# Shaping a minibinder against an AsnC-type protein

The starting design was a 70-residue minibinder against the HTH asnC-type domain-containing protein of Ferroacidibacillus organovorans. All structures and binding outcomes here were computed predictions, not laboratory measurements.

Target sequence: MHAFLEGCAIDEISLAIIRFLQQDGRMSNTEIAHRLEISEGTVRARINKLISDGVLHIVAAVDPVKVGKKALAIIGLQTSLPERERVAEKLSAFPEIRFMAYTTGNYDIILEVYAESNEQLLEFVNQNLSTIEGIQKAELSLQLKIVRDSYTWL

Starting design: GKSVVINNITFSRQVLQTMLQSYEEAEEESEDEGELERIARAIRFFRQLIQAVDDNDPEAIQRTLEEHRQ

Predicted starting complex, target first:
């Protein structure tokens, strides 16, 4: 019964590997293997599978302010329901948008935008957002301070 | 709260004030004449816009937006 489920499921060993890498993304396969008392080959195979399945992404996390992104905004959009996906597709072309989600509540789409300055943020709003048909209302909120941005949530 | 809509984007008074404060800080730190001229124009724009929002004066808002575009 479980043969097909084991090939598709994330087991406890893989979850433990994820937890170690969320604490230290540069932890070696050897160190993980030692802590879990399994072979390095098993660790390597599990990490490779997690990456190929799109479960795990090993990337650098960067403080946007320290690298010159001085204008951080959250923008809430209201669209009609038929236009939501079309609007999101057009928005996907803009590298300033680092996060986009469909949401419930007062907005249909929430964006997070990183820009180098208020001038560039306003330019993005005036030249890019304003030209997208289907946006009924948008509200911009500046991020005054990022109080917490956790990468160890599992 | 008081706000303004520019090209279907709502900016609250708090957002406008925060942007103004950011430009005022940049003015104190800059030594480049071209940058200072740009900053000065932005400061005038946000001060005028905030005043128009505080006055609840849609015509003043529109005039401020049109003048800034030039």
């Amino acid at each position: 019964m479980h043969a097909f489920l084991e090939g598709c499921a994330i087991d406890e060993i893989s979850l433990a590997i994820i937890r170690f890498l969320q604490q230290d993304g540069r932890m070696s396969n050897t160190e993980i293997a030692h802590r879990l008392e399994i072979s390095e080959g098993t660790v390597r195979a599990r990490i490779n599978k997690l990456i190929s399945d799109g479960v795990l992404h090993i990337v650098a996390a960067v403080d946007p302010v320290k690298v010159g992104k001085k204008a951080l905004a959250i923008i809430g959009l209201q669209t009609s329901l038929p236009e939501r996906e079309r609007v999101a597709e057009k928005l996907s072309a803009f590298p300033e948008i680092r996060f986009m989600a469909y949401t419930t509540g007062n907005y249909d789409i929430i964006l997070e935008v990183y820009a180098e300055s208020n001038e560039q943020l306003l330019e993005f709003v005036n030249q890019n957002l304003s030209t997208i048909e289907g946006i009924q209302k948008a509200e911009l909120s500046l991020q005054l301070k990022i109080v917490r941005d956790s990468y160890t949530w599992l | 709260g008081k706000s303004v809509v520019i090209n279907n984007i709502t900016f609250s008074r708090q957002v406008l004030q925060t942007m103004l404060q950011s430009y005022e800080e940049a003015e104190e730190e800059s030594e480049d004449e071209g940058e200072l001229e740009r900053i000065a124009r932005a400061i005038r724009f946000f001060r005028q816009l905030i005043q128009a929002v505080d006055d609840n004066d849609p015509e003043a808002i529109q005039r401020t937006l049109e003048e800034h575009r030039q």

The binder's second strand lay alongside a target strand, with N8 and T10 making backbone hydrogen bonds to target A138, and T10 also to L140. Binder I9 rested against target V125, L129 and A138, and F11 against L122 and L140. From the first helix, V15, T18 and M19 together covered the target's L122, L140, L142 and L144, while S22 and Y23 met its N118. F46, in the second helix, also touched target L122.

Each step was compared with the best design so far, called the parent.

## Step 1: N7S+N8D+F11Q

N7S+N8D+F11Q ranked worse and was discarded. The variant could not be placed reliably, so its contacts were unknown. Polar glutamine plausibly suited target L122 and L140 less well than the phenylalanine ring had, although the loop changes may have contributed.

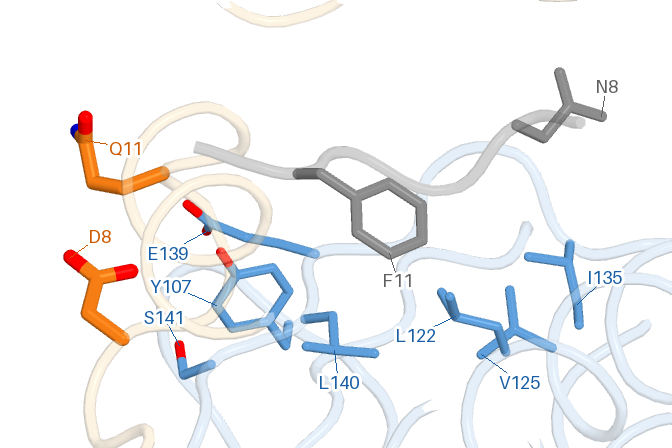
F11Q and N8D overlaid on the parent's pose, with old side chains gray, new ones orange and target residues, including L122, I135 and L140, blue. Dashes in these pictures mark polar contacts in a single prediction; a bond that most other predictions lack is treated as absent in the text.

## Step 2: N8P+S22E+F46P

N8P+S22E+F46P gave a poorer predicted binder, and the parent stayed. No dependable binding position emerged. Proline lacks a backbone NH and restricts the chain, so it may have disturbed both the pairing with target A138 and the helix that had held F46 against target L122.

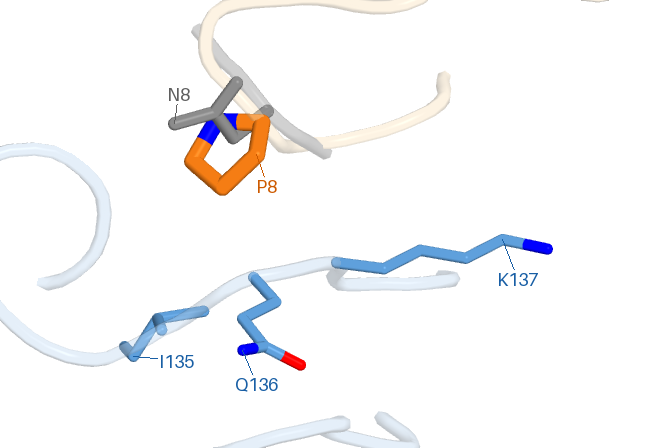
N8P beside target I135, Q136 and K137.

## Step 3: N8R+T10K

With N8R+T10K the modelled interaction got stronger, and this variant became the parent. Both positions kept their backbone pairing, and R8 added hydrogen bonds to the backbone of target S130 and I135, although binder S22 lost its bond to N118. Arginine's long reach and hydrogen-bond donors suit exposed carbonyls, a possible reason for the gain, but its effect was not separated from that of K10.

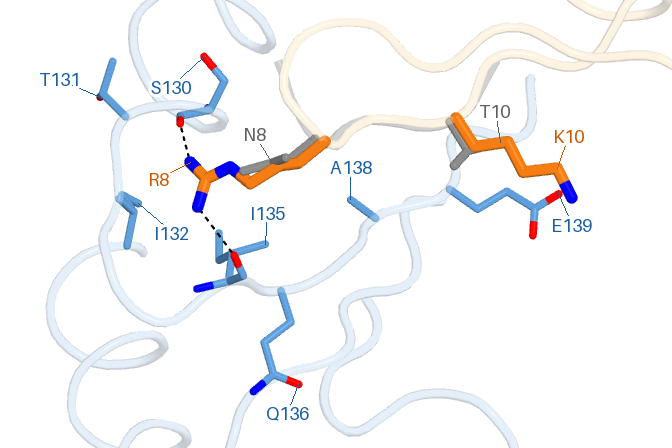
N8R and T10K with target S130, I135, A138 and E139.

## Step 4: I9V+F11Y

I9V+F11Y was predicted to be helpful and was carried forward. The smaller valine still touched target V125 and A138 but no longer reached L129, while tyrosine kept an aromatic ring against target L122 and L140. These contacts did not explain the improvement.

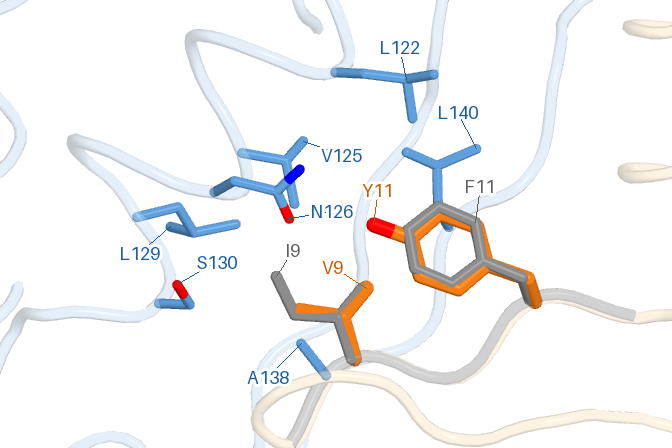
I9V and F11Y among target L122, V125, L129, A138 and L140.

## Step 5: T18K+Y23F+E27A

T18K+Y23F+E27A ranked about level with the parent, which was retained. K18 touched target L142 and L144 as threonine had, and the ring at position 23 traded target N118 for E119. Position 27 made no lasting contact in either form. Binder S22 and F46 gained packing, with no net predicted benefit.

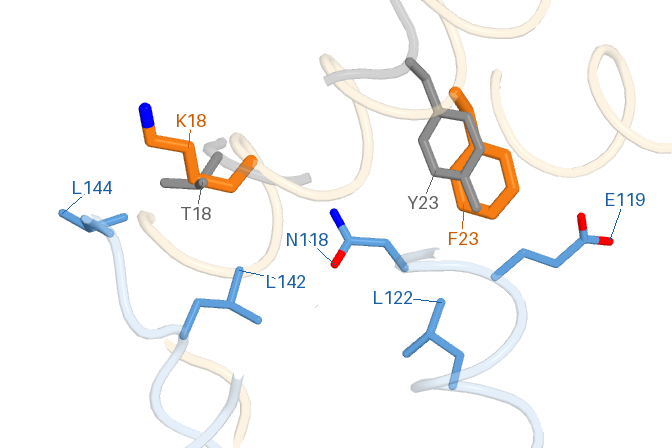
T18K and Y23F with target N118, E119, L142 and L144.

## Step 6: N7H+R8V+K10W

N7H+R8V+K10W ranked far worse and was dropped. Its placement was too uncertain to read contacts from. Valine could not reproduce the side-chain hydrogen bonds from R8 to target S130 and I135, and a bulky tryptophan may have been a poor neighbour for target E139.

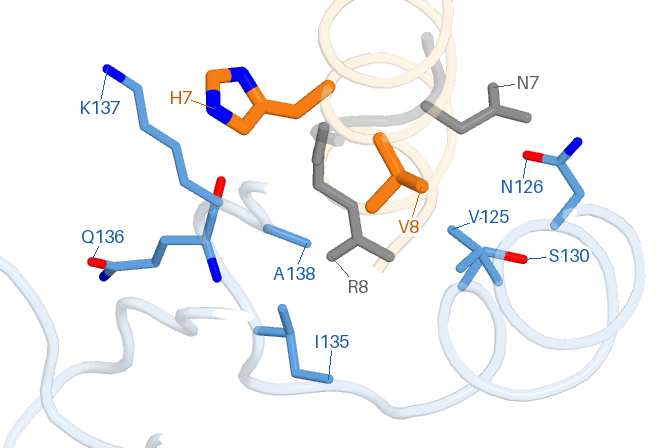
R8V and N7H near target N126, S130, I135 and A138.

## Step 7: R8E+Y11W

After R8E+Y11W the modelled interaction was much weaker, so the parent stood. The complex had no trustworthy arrangement. Glutamate is ill suited to the backbone carbonyls that arginine can bond to, and tryptophan may have been too large for the site on target L122 and L140.

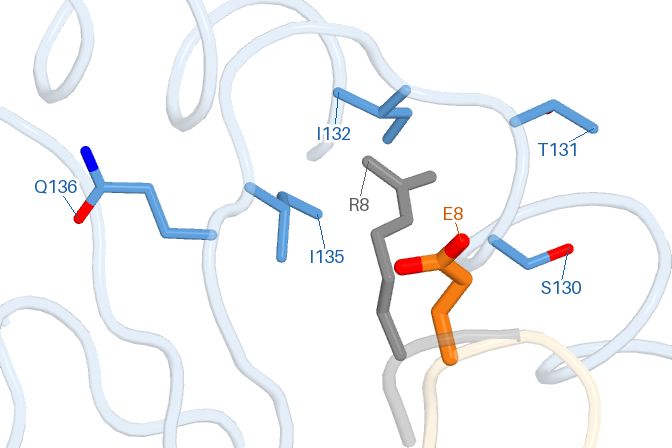
R8E beside target S130, I132 and I135.

## Step 8: Y23F+A42N+I50V

Y23F+A42N+I50V made a better predicted binder and became the parent. Y23 had touched only target N118, whereas the less polar F23 also lay against E119 and L122. Binder K10 gained a salt bridge to target E139, and F46 gained contact with L122 as Y11 lost it. Positions 42 and 50 had no steady contacts. Since Y23F also appeared in the neutral step 5, the accompanying changes probably mattered.

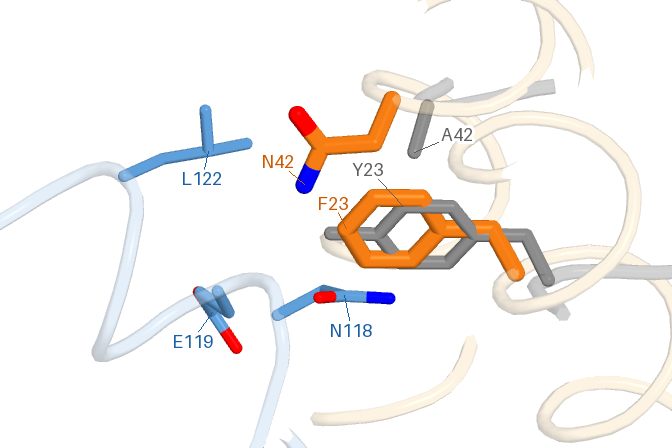
Y23F and A42N with target N118, E119 and L122.

## Step 9: K10N+R38Y

K10N+R38Y was predicted to be harmful and was not kept. N10 preserved the strand pairing but replaced the salt bridge to target E139 with a hydrogen bond. In the second helix, Y38 lost the salt bridge that arginine had made with target E119. The result suggested that these glutamates favored positive partners at these positions.

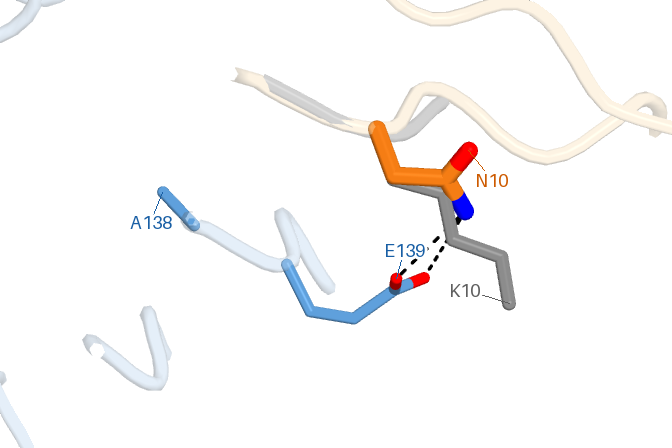
K10N beside target A138 and E139.

## Step 10: V9I+Y11K

V9I+Y11K produced a much poorer predicted binder and was set aside. No reliable pose was found. Isoleucine had been tolerated in the starting design, so the likelier cause was lysine, which put a charge where a ring had covered target L140.

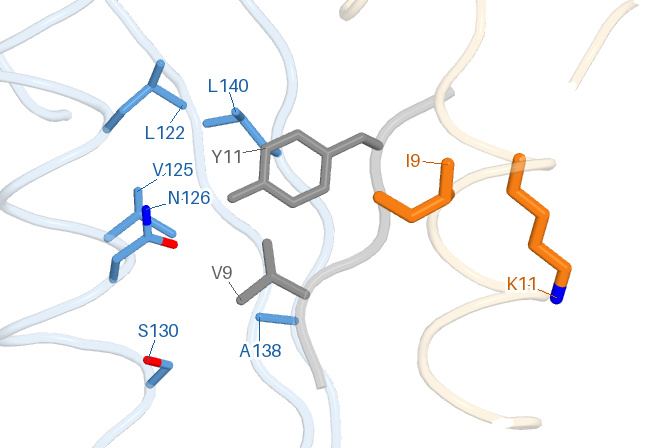
V9I and Y11K overlaid on the parent's pose, with target L122, V125, A138 and L140.

## Step 11: V9L+M19D

V9L+M19D ranked far below the parent and was rejected. Its position on the target was unresolved. M19 had reached from the first helix to target N118, L122 and L142, and a short, charged aspartate would be costly to bury among those leucines. The reshaped side chain at position 9 may also have fitted badly.

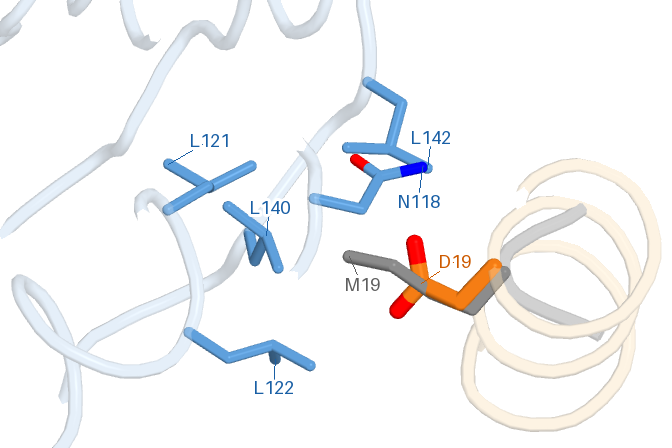
M19D overlaid on the parent's pose, with target N118, L122 and L142.

## Step 12: K10I+V15S+R38E

K10I+V15S+R38E greatly weakened the modelled interaction and was discarded. The binder shifted, and I10 lost both the salt bridge to target E139 and the backbone pairing with L140. Small, polar S15 only grazed target L140 and L142, where valine had packed. Position 38, its charge reversed, left target E119 and paired with target K70, which evidently did not compensate.

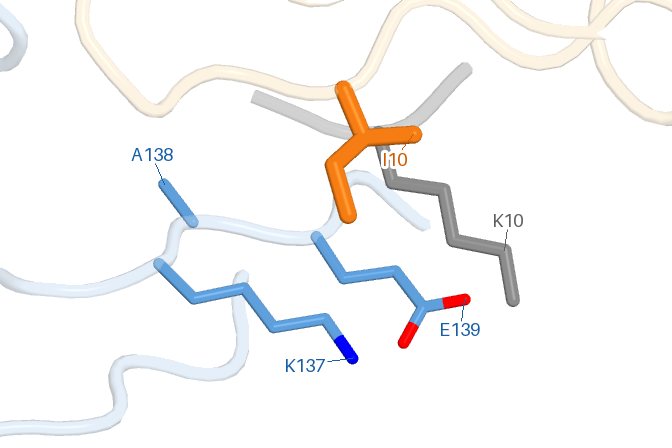
K10I with target K137, A138 and E139.

## Step 13: T18K+F45I+H68Y

T18K+F45I+H68Y ranked better and became the parent. Position 18 moved its packing from target L142 to L144, while position 45 stayed out of steady contact. In the third helix, Y68 hydrogen-bonded to target N126, which histidine had not, and binder N7 did likewise. These bonds may have outweighed the loss of the K10 salt bridge, the R8 backbone pairing and the contact of V15 with target L140. No single change was isolated.

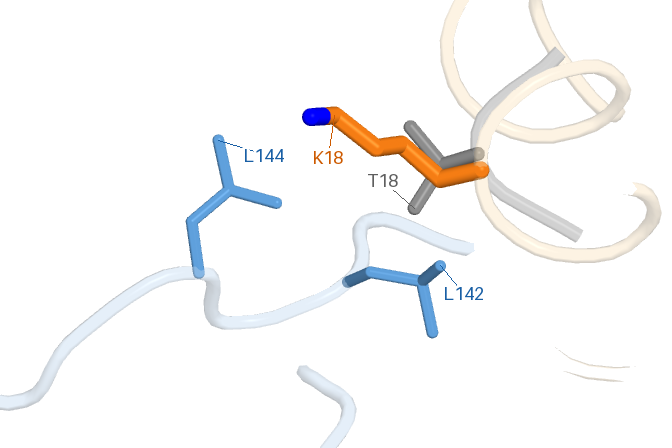
T18K beside target L142 and L144.

## Step 14: I6L+F23N+E35K

I6L+F23N+E35K was predicted to be very harmful, and the parent remained. N23 merely brushed target E119, where phenylalanine had covered N118, E119 and L122, and this lost packing was the likeliest cause. Position 6 stayed marginal. K35 removed a negative charge from near target E119 but formed no lasting contact.

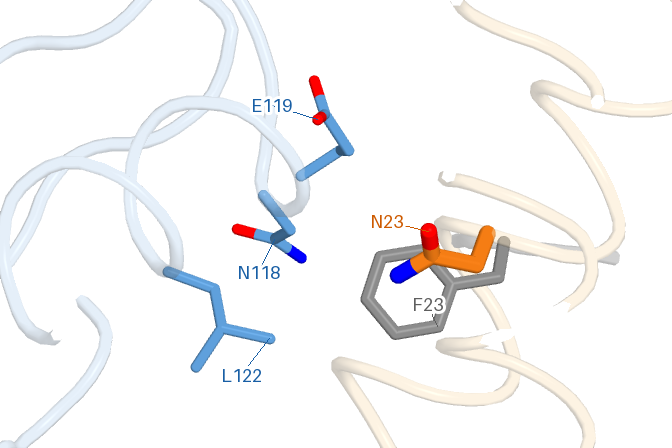
F23N with target N118, E119 and L122.

## Step 15: R8G+R38E+N42E

With R8G+R38E+N42E the modelled interaction became far weaker, and the changes were dropped. Glycine lost the bonds from R8 to the backbone of target S130, I132 and I135, while E38 lost the salt bridge to target E119. Binder Y68 also let go of N126. The new glutamates may additionally have repelled target E119.

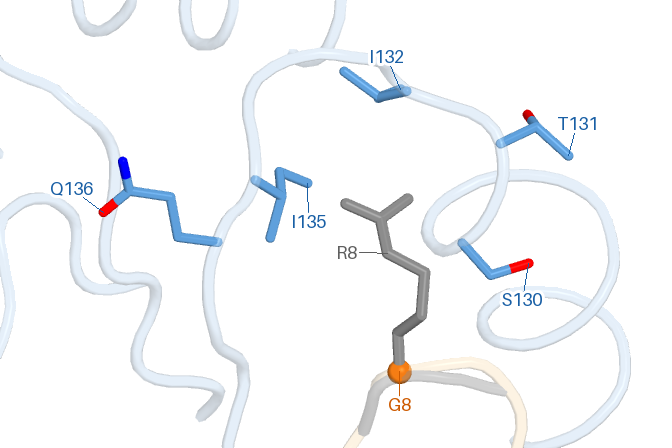
R8G near target S130, I132 and I135.

## Step 16: R8F+Y11K

R8F+Y11K ranked much worse and was not adopted. The binder could not be positioned with confidence. The changes probably mismatched both sites, offering a nonpolar ring to the target's backbone carbonyls and a charge to its L122 and L140.

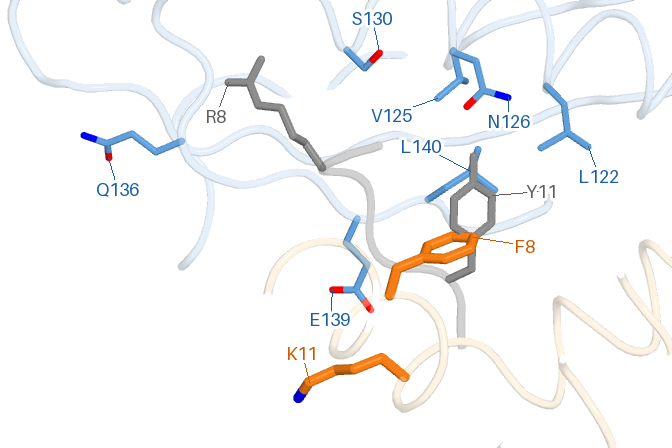
R8F and Y11K overlaid on the parent's pose, with target L122, S130 and L140.

## The final design

The best design came from step 13 and carried N8R+I9V+T10K+F11Y+T18K+Y23F+A42N+F45I+I50V+H68Y. It ranked far better than the start, and its interface was predicted with confidence.

Final sequence: GKSVVINRVKYSRQVLQKMLQSFEEAEEESEDEGELERIARNIRIFRQLVQAVDDNDPEAIQRTLEEYRQ

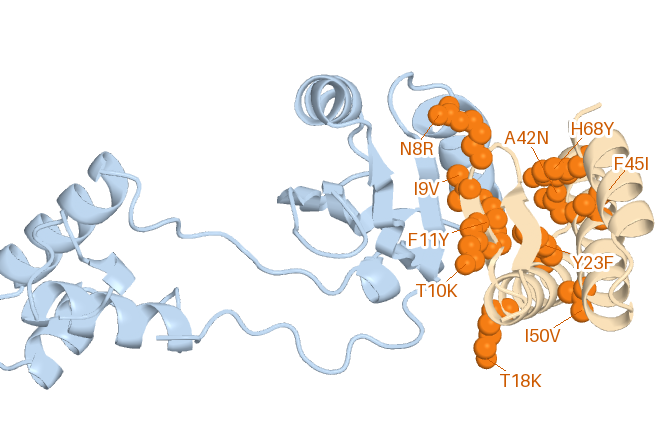
The final complex, with the target pale blue, the binder pale orange and side chains that differ from the start as orange spheres.

## What the target wants

The predictions favored a binder strand paired through position 10 with target A138 and L140, beside a hydrophobic cluster. That cluster used valine at 9 against target V125 and A138, tyrosine or phenylalanine at 11 over L122 and L140, and nonpolar residues at 15, 19, 23 and 46 around target L122 and L142.

At the rim, they favored arginine at 8 for the backbone of target S130, I132 and I135, and positive side chains at 10 and 38 near target E139 and E119. Binder N7 and Y68 supplied hydrogen bonds to target N126.

Variants ranked worse when they replaced R8, put glutamine, lysine or tryptophan at 11, made 15, 19 or 23 small and polar, removed the positive charge at 38, or introduced proline at 8 and 46. Because the changes always came in groups, these preferences remain inferences from the predicted pattern.